# A nanobody against a flavin reductase-like protein

The starting design was a nanobody (VHH) that sat across a helix, a strand and nearby loops of its target, a flavin reductase-like domain-containing protein from Bacillales. None of the binders described here was made or assayed; all structures and binding effects were computed.

Target sequence: MIFKMNEQTARDNYKLLIGSVVPRPIAFVTSVSAEGVVNAAPFSYFNIVNNDPPMLMFSCGRHADGTLKDTARNILANQEFVVHVTDEDNIEAINHTSISAPAHISELTLAGLTAVPGTTVAVPRVQESPVAMECRLAQYVELGKFDAIIGEVLSFYVRDDLIHNGRIDISKLKPVSRLAGSSYSAIGRIFDLDRPVYEDQ

Starting nanobody: QWQLVESGGGLVQAGGSLRLSCTASGFEVKDRNDGWYRQTAGNEREWVAFIFFDEVELYADSVKGRFTISRDNAKNTVYLQMNSLKPEDTAVYYCAALVIERVQPSTYWGQGTPVTVSS

This is the structural model for those sequences.
């Protein structure tokens, strides 16, 4: 079947995107309000967008009335945030942070997650995440109902048992990815392919 | 050249009012996040009020109900209306703008405008 996106509803287009752009990595993002309240939320529109300087991007949706959600508002106020890896051990708690709560209540408290001071940014990291990337806002791009938030990674935390010779062990990390609906996936079959080399003959 | 210039500071009696202005020059105002900070001698700058590009306003607890931040995009100007002033409001007031439509977001600061509230 061929779908022309301008001939469908936004909901129909969304279903095609989230059902086919999978598995999606999850950014568990902490930020701090101007009042000092630690906010935490997961985002599945997330990827690496640069290596030098190291940069990440995630998209943050707006409220139905067009106003900014707490994550975006906090990042615009102080330009700092922390991105965490979601794994098989922390996904249930992280999922609870997606509850819509008043701005003065920290999602970490609701989910029973532990805030730990950062090393470079003033935003705390989550102790229960084995990887945390402390970020400074590099670019903010309005897309419409979503905004793209690009951060430069200033410091990188990884739990000692997950790294060897500068390489992260995927079998120990056990990352969790988002699928369509309420579905998630863990790492399944892993296989290697050699990089093809052009032979001039 | 991007520049912010504050004005409207001065001496006022307790209970009085002042209106600070912060005018941007060297660019047209689009979607900006603007704020006011203040600094007393020997202390770090503290935030006072923010206005975001979606027009939502935030205020520090110490100024809620007395100060109002506003913006006039046609004049490239952000205002801080300060009512019911107290001697504790005595400080140098700075405006700040985060410009986000660039490849590298930058915070721009004004030079500061002194406010003195006499008891």
């Amino acid at each position: 079947m061929i779908f022309k996106m301008n001939e469908q509803t936004a909901r129909d287009n969304y279903k095609l995107l989230i059902g086919s752009v999978v598995p999606r990595p999850i950014a568990f993002v902490t930020s701090v309000s101007a009042e000092g309240v630690v906010n935490a939320a997961p985002f599945s529109y997330f990827n690496i967008v640069n290596n030098d300087p190291p940069m990440l991007m995630f998209s943050c949706g707006r409220h139905a009335d067009g106003t900014l959600k707490d994550t975006a508002r906090n990042i615009l106020a102080n330009q700092e945030f922390v991105v965490h890896v979601t794994d098989e051990d922390n996904i249930e708690a992280i999922n609870h942070t997606s509850i819509s709560a008043p701005a003065h209540i920290s999602e970490l408290t609701l989910a029973g997650l532990t805030a730990v001071p950062g090393t470079t940014v003033a935003v705390p990291r989550v102790q229960e995440s084995p990887v945390a990337m402390e970020c400074r806002l590099a670019q903010y791009v309005e897309l419409g109902k979503f905004d793209a938030i690009i951060g430069e990674v200033l410091s990188f935390y990884v739990r000692d048992d997950l790294i060897h010779n500068g390489r992260i062990d995927i079998s120990k990390l056990k990352p969790v990815s988002r699928l369509a609906g309420s579905s998630y996936s863990a790492i399944g079959r892993i296989f290697d392919l050699d990089r093809p080399v052009y032979e001039d003959q | 050249q991007w520049q912010l210039v504050e004005s409207g500071g001065g001496l006022v009696q307790a209970g009085g009012s002042l209106r600070l202005s912060c005018t941007a020059s060297g660019f047209e105002v689009k979607d900006r996040n603007d704020g006011w900070y203040r600094q007393t001698a020997g202390n770090e700058r503290e935030w006072v009020a923010f206005i975001f590009f979606d027009e939502v306003e935030l205020y520090a607890d110490s100024v809620k109900g007395r100060f109002t931040i506003s913006r006039d995009n046609a004049k490239n100007t952000v205002y801080l209306q300060m009512n019911s002033l107290k001697p504790e409001d005595t400080a140098v007031y700075y405006c700040a703008a985060l410009v986000i439509e660039r490849v590298q977001p930058s915070t721009y600061w004004g030079q500061g405008t002194p406010v003195t509230v006499s008891s």

Residues are numbered sequentially along each chain, not by an antibody scheme. The binder's CDR2 loop covered the target helix at Arg73, Leu76 and Ala77 and reached the target loop at Thr67 and Leu68. CDR3 lay against target Leu76 and Gln79 and the strand from Leu137 to Tyr140, while CDR1 and the framework made smaller contacts. Each step made one substitution in the best design so far, called the baseline.

## Along the target strand

Step 1, F53L in CDR2, made predicted binding much weaker. Phe53 had rested against target Leu68, Leu76, Tyr140 and Glu142, bridging loop, helix and strand. With leucine, the nanobody could not be placed reliably on the target. Leucine is also hydrophobic, so the ring's size and flat shape probably mattered. The starting design remained the baseline.

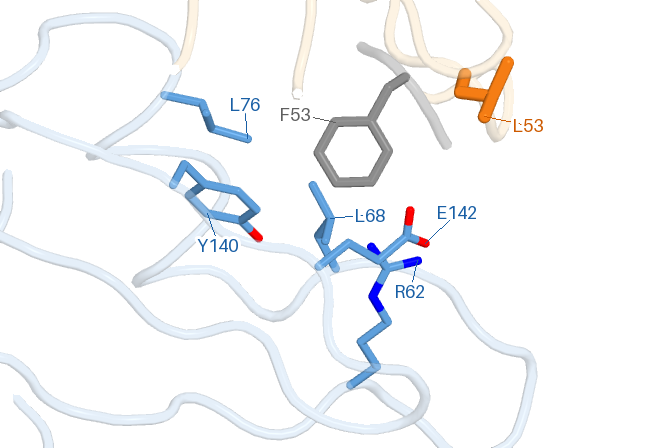
F53L is shown with target Arg62, Leu68, Leu76, Tyr140 and Glu142, with the old side chain in gray, the new one in orange and target residues in blue. In every panel, a dashed line is a polar contact in that particular model; the discussion ignores those that don't recur across predictions.

Step 2 introduced V103N in CDR3, and predicted binding was stronger. Val103 had only grazed target Ala138 and Gln139, whereas Asn103 lay against Val141 and formed a backbone-to-backbone hydrogen bond with Tyr140. Since that bond used no side-chain atoms, asparagine may have helped by favoring a suitable loop shape. Binder Gln104 also gained contact with target Gln139, and binder Lys64 formed a salt bridge with target Glu35, although binder Ile100 left target Leu76. This variant became the baseline.

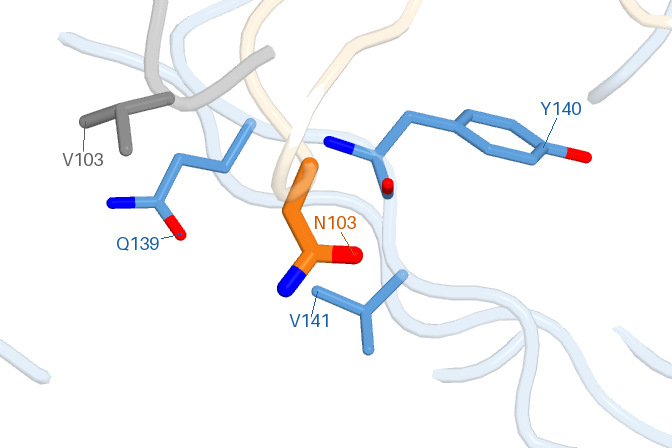
V103N is shown beside target Gln139, Tyr140 and Val141, with the old binder laid onto the new pose.

In step 3, the nearby substitution E101N weakened predicted binding. Glu101 had made no lasting contact with the target, and Asn101 only brushed target Gln139. However, binder Asn103 lost its hydrogen bond and packing along the strand, and binder Gln104 lost its contact too. Glutamate may have supported the loop's conformation from outside the interface, and it was retained.

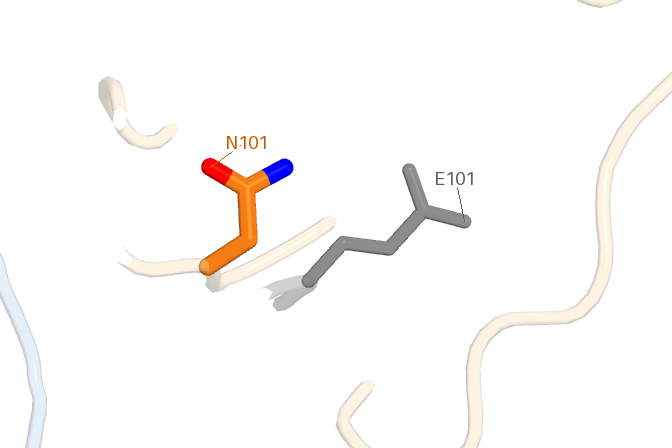
E101N is shown with no target residue close enough to be drawn.

Step 4, D31T in CDR1, gave stronger predicted binding. Asp31 had no steady partner in the baseline, though in the starting design it had been near the like charge of target Glu142. Thr31 formed a hydrogen bond to that glutamate, and binder Phe53 gained contact with target Arg62. A neutral hydroxyl plausibly suited the acidic neighbor better than a second carboxylate did. D31T joined V103N in the baseline.

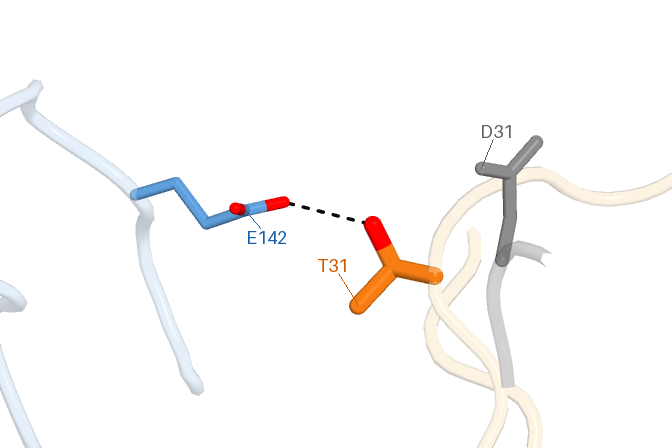
D31T is shown next to target Glu142.

## Around the end of the target helix

With L98F in CDR3, step 5 produced far weaker predicted binding. Leu98 had fitted against target Leu76 and Gln79, but Phe98 made only glancing contact with Ala77 and Gln79. The rigid ring apparently could not settle where the branched side chain had, so added bulk gave less packing. Leucine stayed.

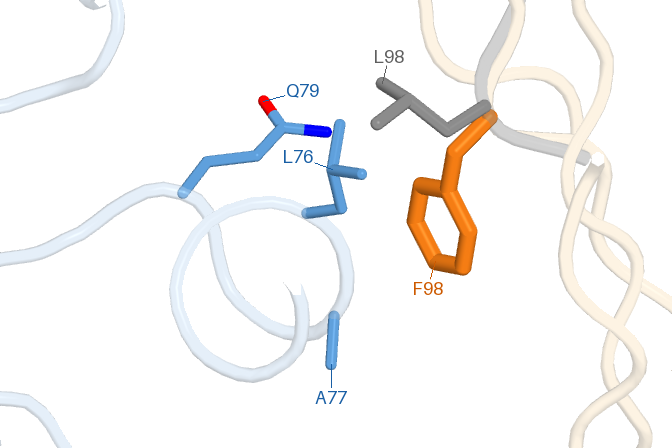
L98F is shown with target Leu76, Ala77 and Gln79.

Step 6 made I100Y, also in CDR3, and predicted binding weakened sharply. Ile100 had leaned on target Tyr140. Tyr100 instead touched target Leu76, Gln79 and Leu137 and hydrogen-bonded to the Leu76 backbone. Meanwhile, binder Asn103 and Gln104 lost their hold on the strand. The new contacts seemed to come at the expense of the rest of the loop, and the substitution was dropped.

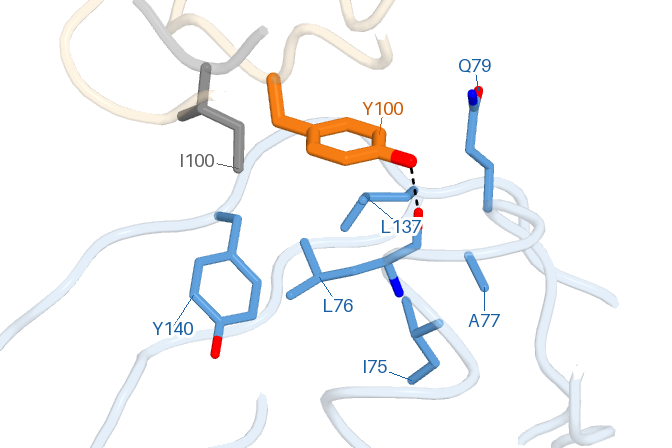
I100Y is shown among target Ile75, Leu76, Ala77, Gln79, Leu137 and Tyr140.

## From the target loop across to the strand

Step 7, D54S in CDR2, left predicted binding much weaker. Asp54 had packed against target Thr67 and Leu68, hydrogen-bonded to the Leu68 backbone and formed a salt bridge with Arg73. The serine variant had no dependable binding orientation. Serine can form hydrogen bonds, but it is shorter and uncharged, and probably could not serve both the backbone and the arginine. The baseline was unchanged.

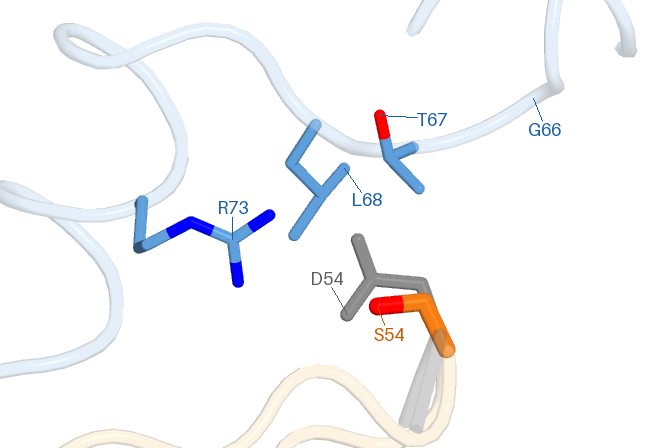
D54S is laid onto the earlier design's pose beside target Gly66, Thr67, Leu68 and Arg73.

In step 8, N103I in CDR3 greatly weakened predicted binding. Where Asn103 had engaged target Tyr140 and Val141, isoleucine yielded no trustworthy model of the complex. Like the original valine, isoleucine is hydrophobic and branches at its beta carbon. Both may have disfavored a backbone shape available to asparagine, which was kept.

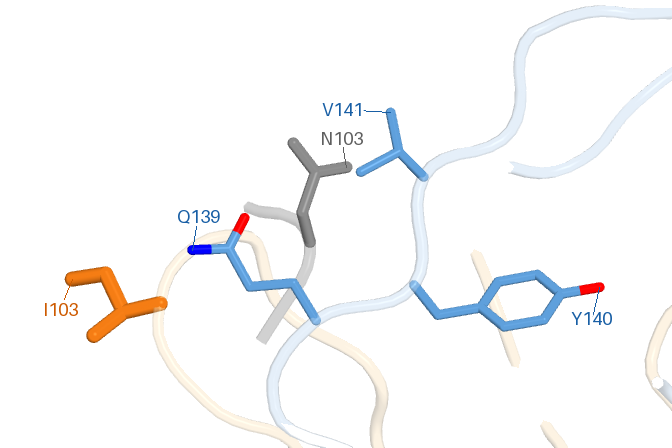
N103I is laid onto the earlier design's pose beside target Gln139, Tyr140 and Val141.

Step 9 placed a charge in CDR2 with F53R, and predicted binding was far weaker. Arg53 kept the contacts that Phe53 had made with target Leu68 and Tyr140 and formed a salt bridge with Glu142, but it lost Leu76 and sat near the like charge of Arg62. Binder Thr31 also lost its hydrogen bond, while binder Phe52 and Leu58 parted from target Leu76 and Arg73, respectively. The salt bridge evidently did not compensate, and phenylalanine remained.

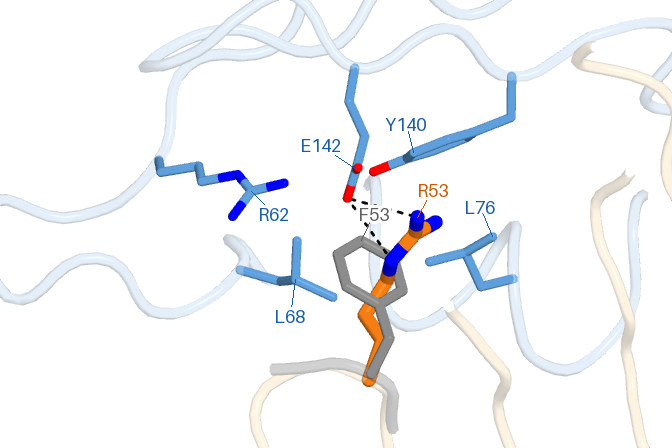
F53R is shown with target Arg62, Leu68, Leu76, Tyr140 and Glu142.

Step 10, D54G in CDR2, led to much weaker predicted binding. Glycine removed the side chain that had linked target Leu68 and Arg73, and no reliable placement emerged. As with serine, loss of the carboxylate was a likely cause, perhaps compounded by a more flexible backbone. Aspartate was retained.

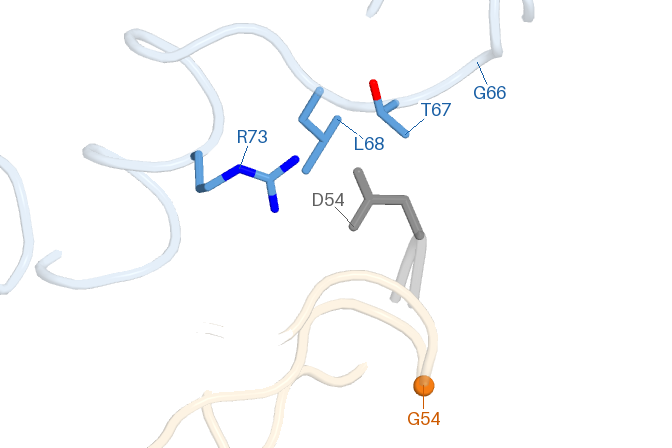
D54G is overlaid on the earlier design's pose with target Gly66, Thr67, Leu68 and Arg73.

## The flanks of CDR3 and the CDR2 turn

Step 11 introduced T107L in CDR3, and predicted binding became stronger. Thr107 had hydrogen-bonded to target Gln79, whereas Leu107 scarcely reached it. The contacts did not explain the gain. T107L was carried forward with D31T and V103N as the new baseline.

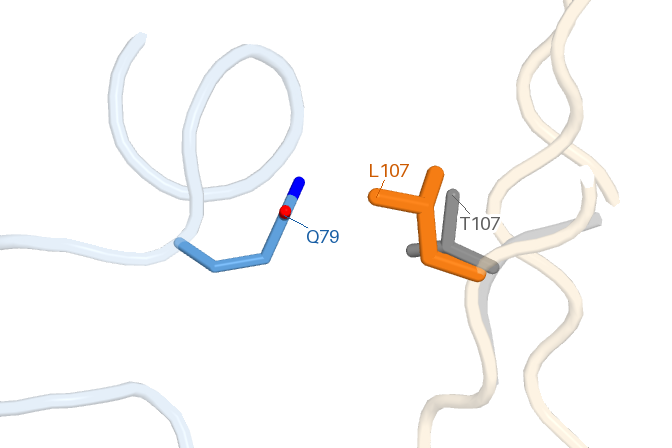
T107L is shown next to target Gln79.

Step 12 applied D54G to this baseline, and predicted binding was again far weaker. Asp54 had still been holding target Thr67, Leu68 and Arg73, and without it the nanobody's position became uncertain. The leucine in CDR3 had not made the aspartate dispensable, so glycine was rejected.

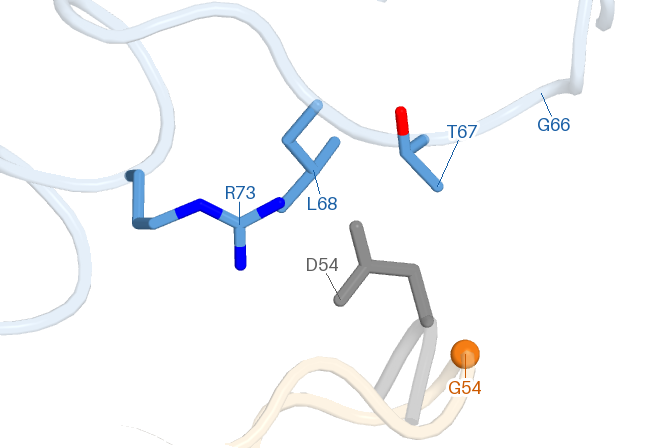
D54G is shown on the earlier design's pose near target Gly66, Thr67, Leu68 and Arg73.

In step 13, P105L in CDR3 caused a large weakening of predicted binding. Leu105 touched target Leu137 and Ala138 just as proline had. However, binder Asn103 lost its backbone bond to target Tyr140, and binder Gln104 lost contact with target Gln139. Proline restricts backbone rotation and may have held those neighbors in position. It stayed in the baseline.

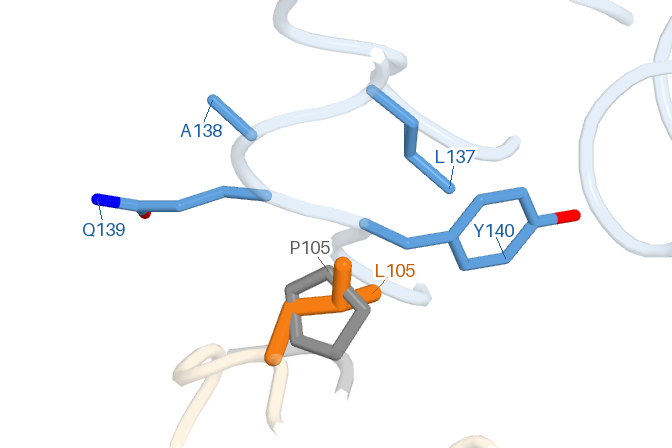
P105L is shown along target Leu137, Ala138, Gln139 and Tyr140.

Step 14, L98W in CDR3, made predicted binding much weaker. Trp98 kept leucine's contact with target Gln79 but not with Leu76. Farther along the loop, binder Gln104 and Pro105 separated from target Gln139 and Ala138, respectively. Both aromatic replacements had thus lost the Leu76 contact, suggesting a space poorly shaped for rings. The substitution was discarded.

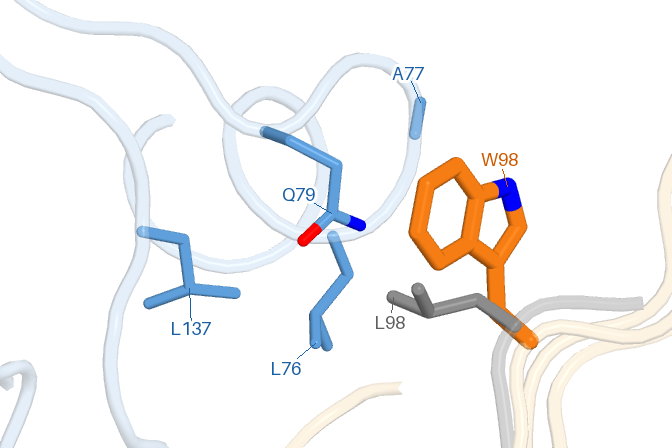
L98W is shown with target Leu76, Ala77, Gln79 and Leu137.

Step 15 repeated D54S, now in the presence of Leu107, and predicted binding was far weaker. The network between binder Asp54 and target Thr67, Leu68 and Arg73 gave way to a complex that could not be modelled with confidence. A hydroxyl again appeared unable to replace the carboxylate, and the baseline stood.

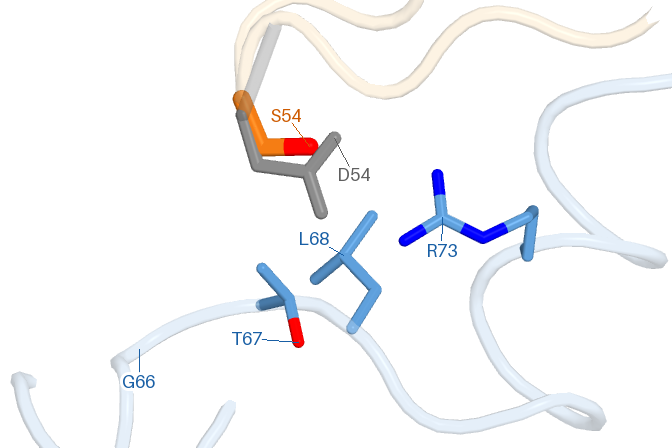
D54S is overlaid on the earlier design's pose with target Gly66, Thr67, Leu68 and Arg73.

## The interface as a whole

The best design of the series carried D31T, V103N and T107L. Its predicted binding was much stronger than that of the starting design, and its interface was modelled with confidence.

Final nanobody: QWQLVESGGGLVQAGGSLRLSCTASGFEVKTRNDGWYRQTAGNEREWVAFIFFDEVELYADSVKGRFTISRDNAKNTVYLQMNSLKPEDTAVYYCAALVIERNQPSLYWGQGTPVTVSS

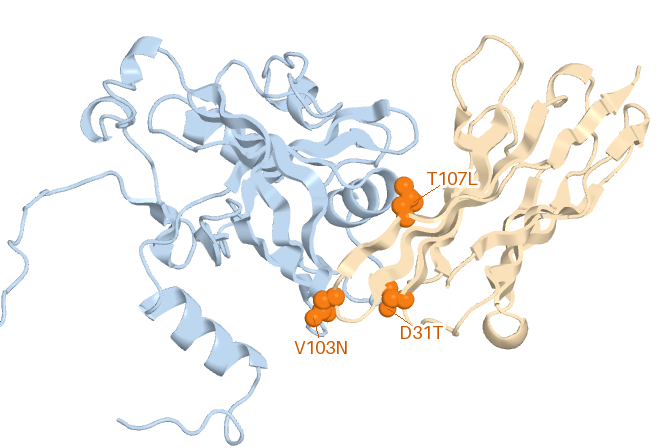
The whole final complex is shown with the target in pale blue, the binder in pale orange and the side chains that differ from the start as orange spheres.

In CDR2, the predictions favored an aromatic ring at position 53 to span the target's loop, helix and strand, and aspartate at 54 to join the target's Leu68 backbone to Arg73. Binder Phe50, Phe52, Val56 and Leu58 supplied the surrounding packing on the helix, though they were never varied.

In CDR3, they favored aliphatic side chains at 98 and 100, together with Glu101, Asn103 and Pro105, a combination that preserved the backbone bond to target Tyr140. Leucine was preferred to threonine at 107 for reasons that remained unclear. In CDR1, a neutral hydrogen-bonding residue at 31 suited target Glu142.

The predictions argued against leucine or arginine at 53, small neutral residues at 54, aromatic rings at 98 or 100, and beta-branched hydrophobic residues at 103. They also disfavored substitutions that gained a local contact while loosening CDR3 from the target strand.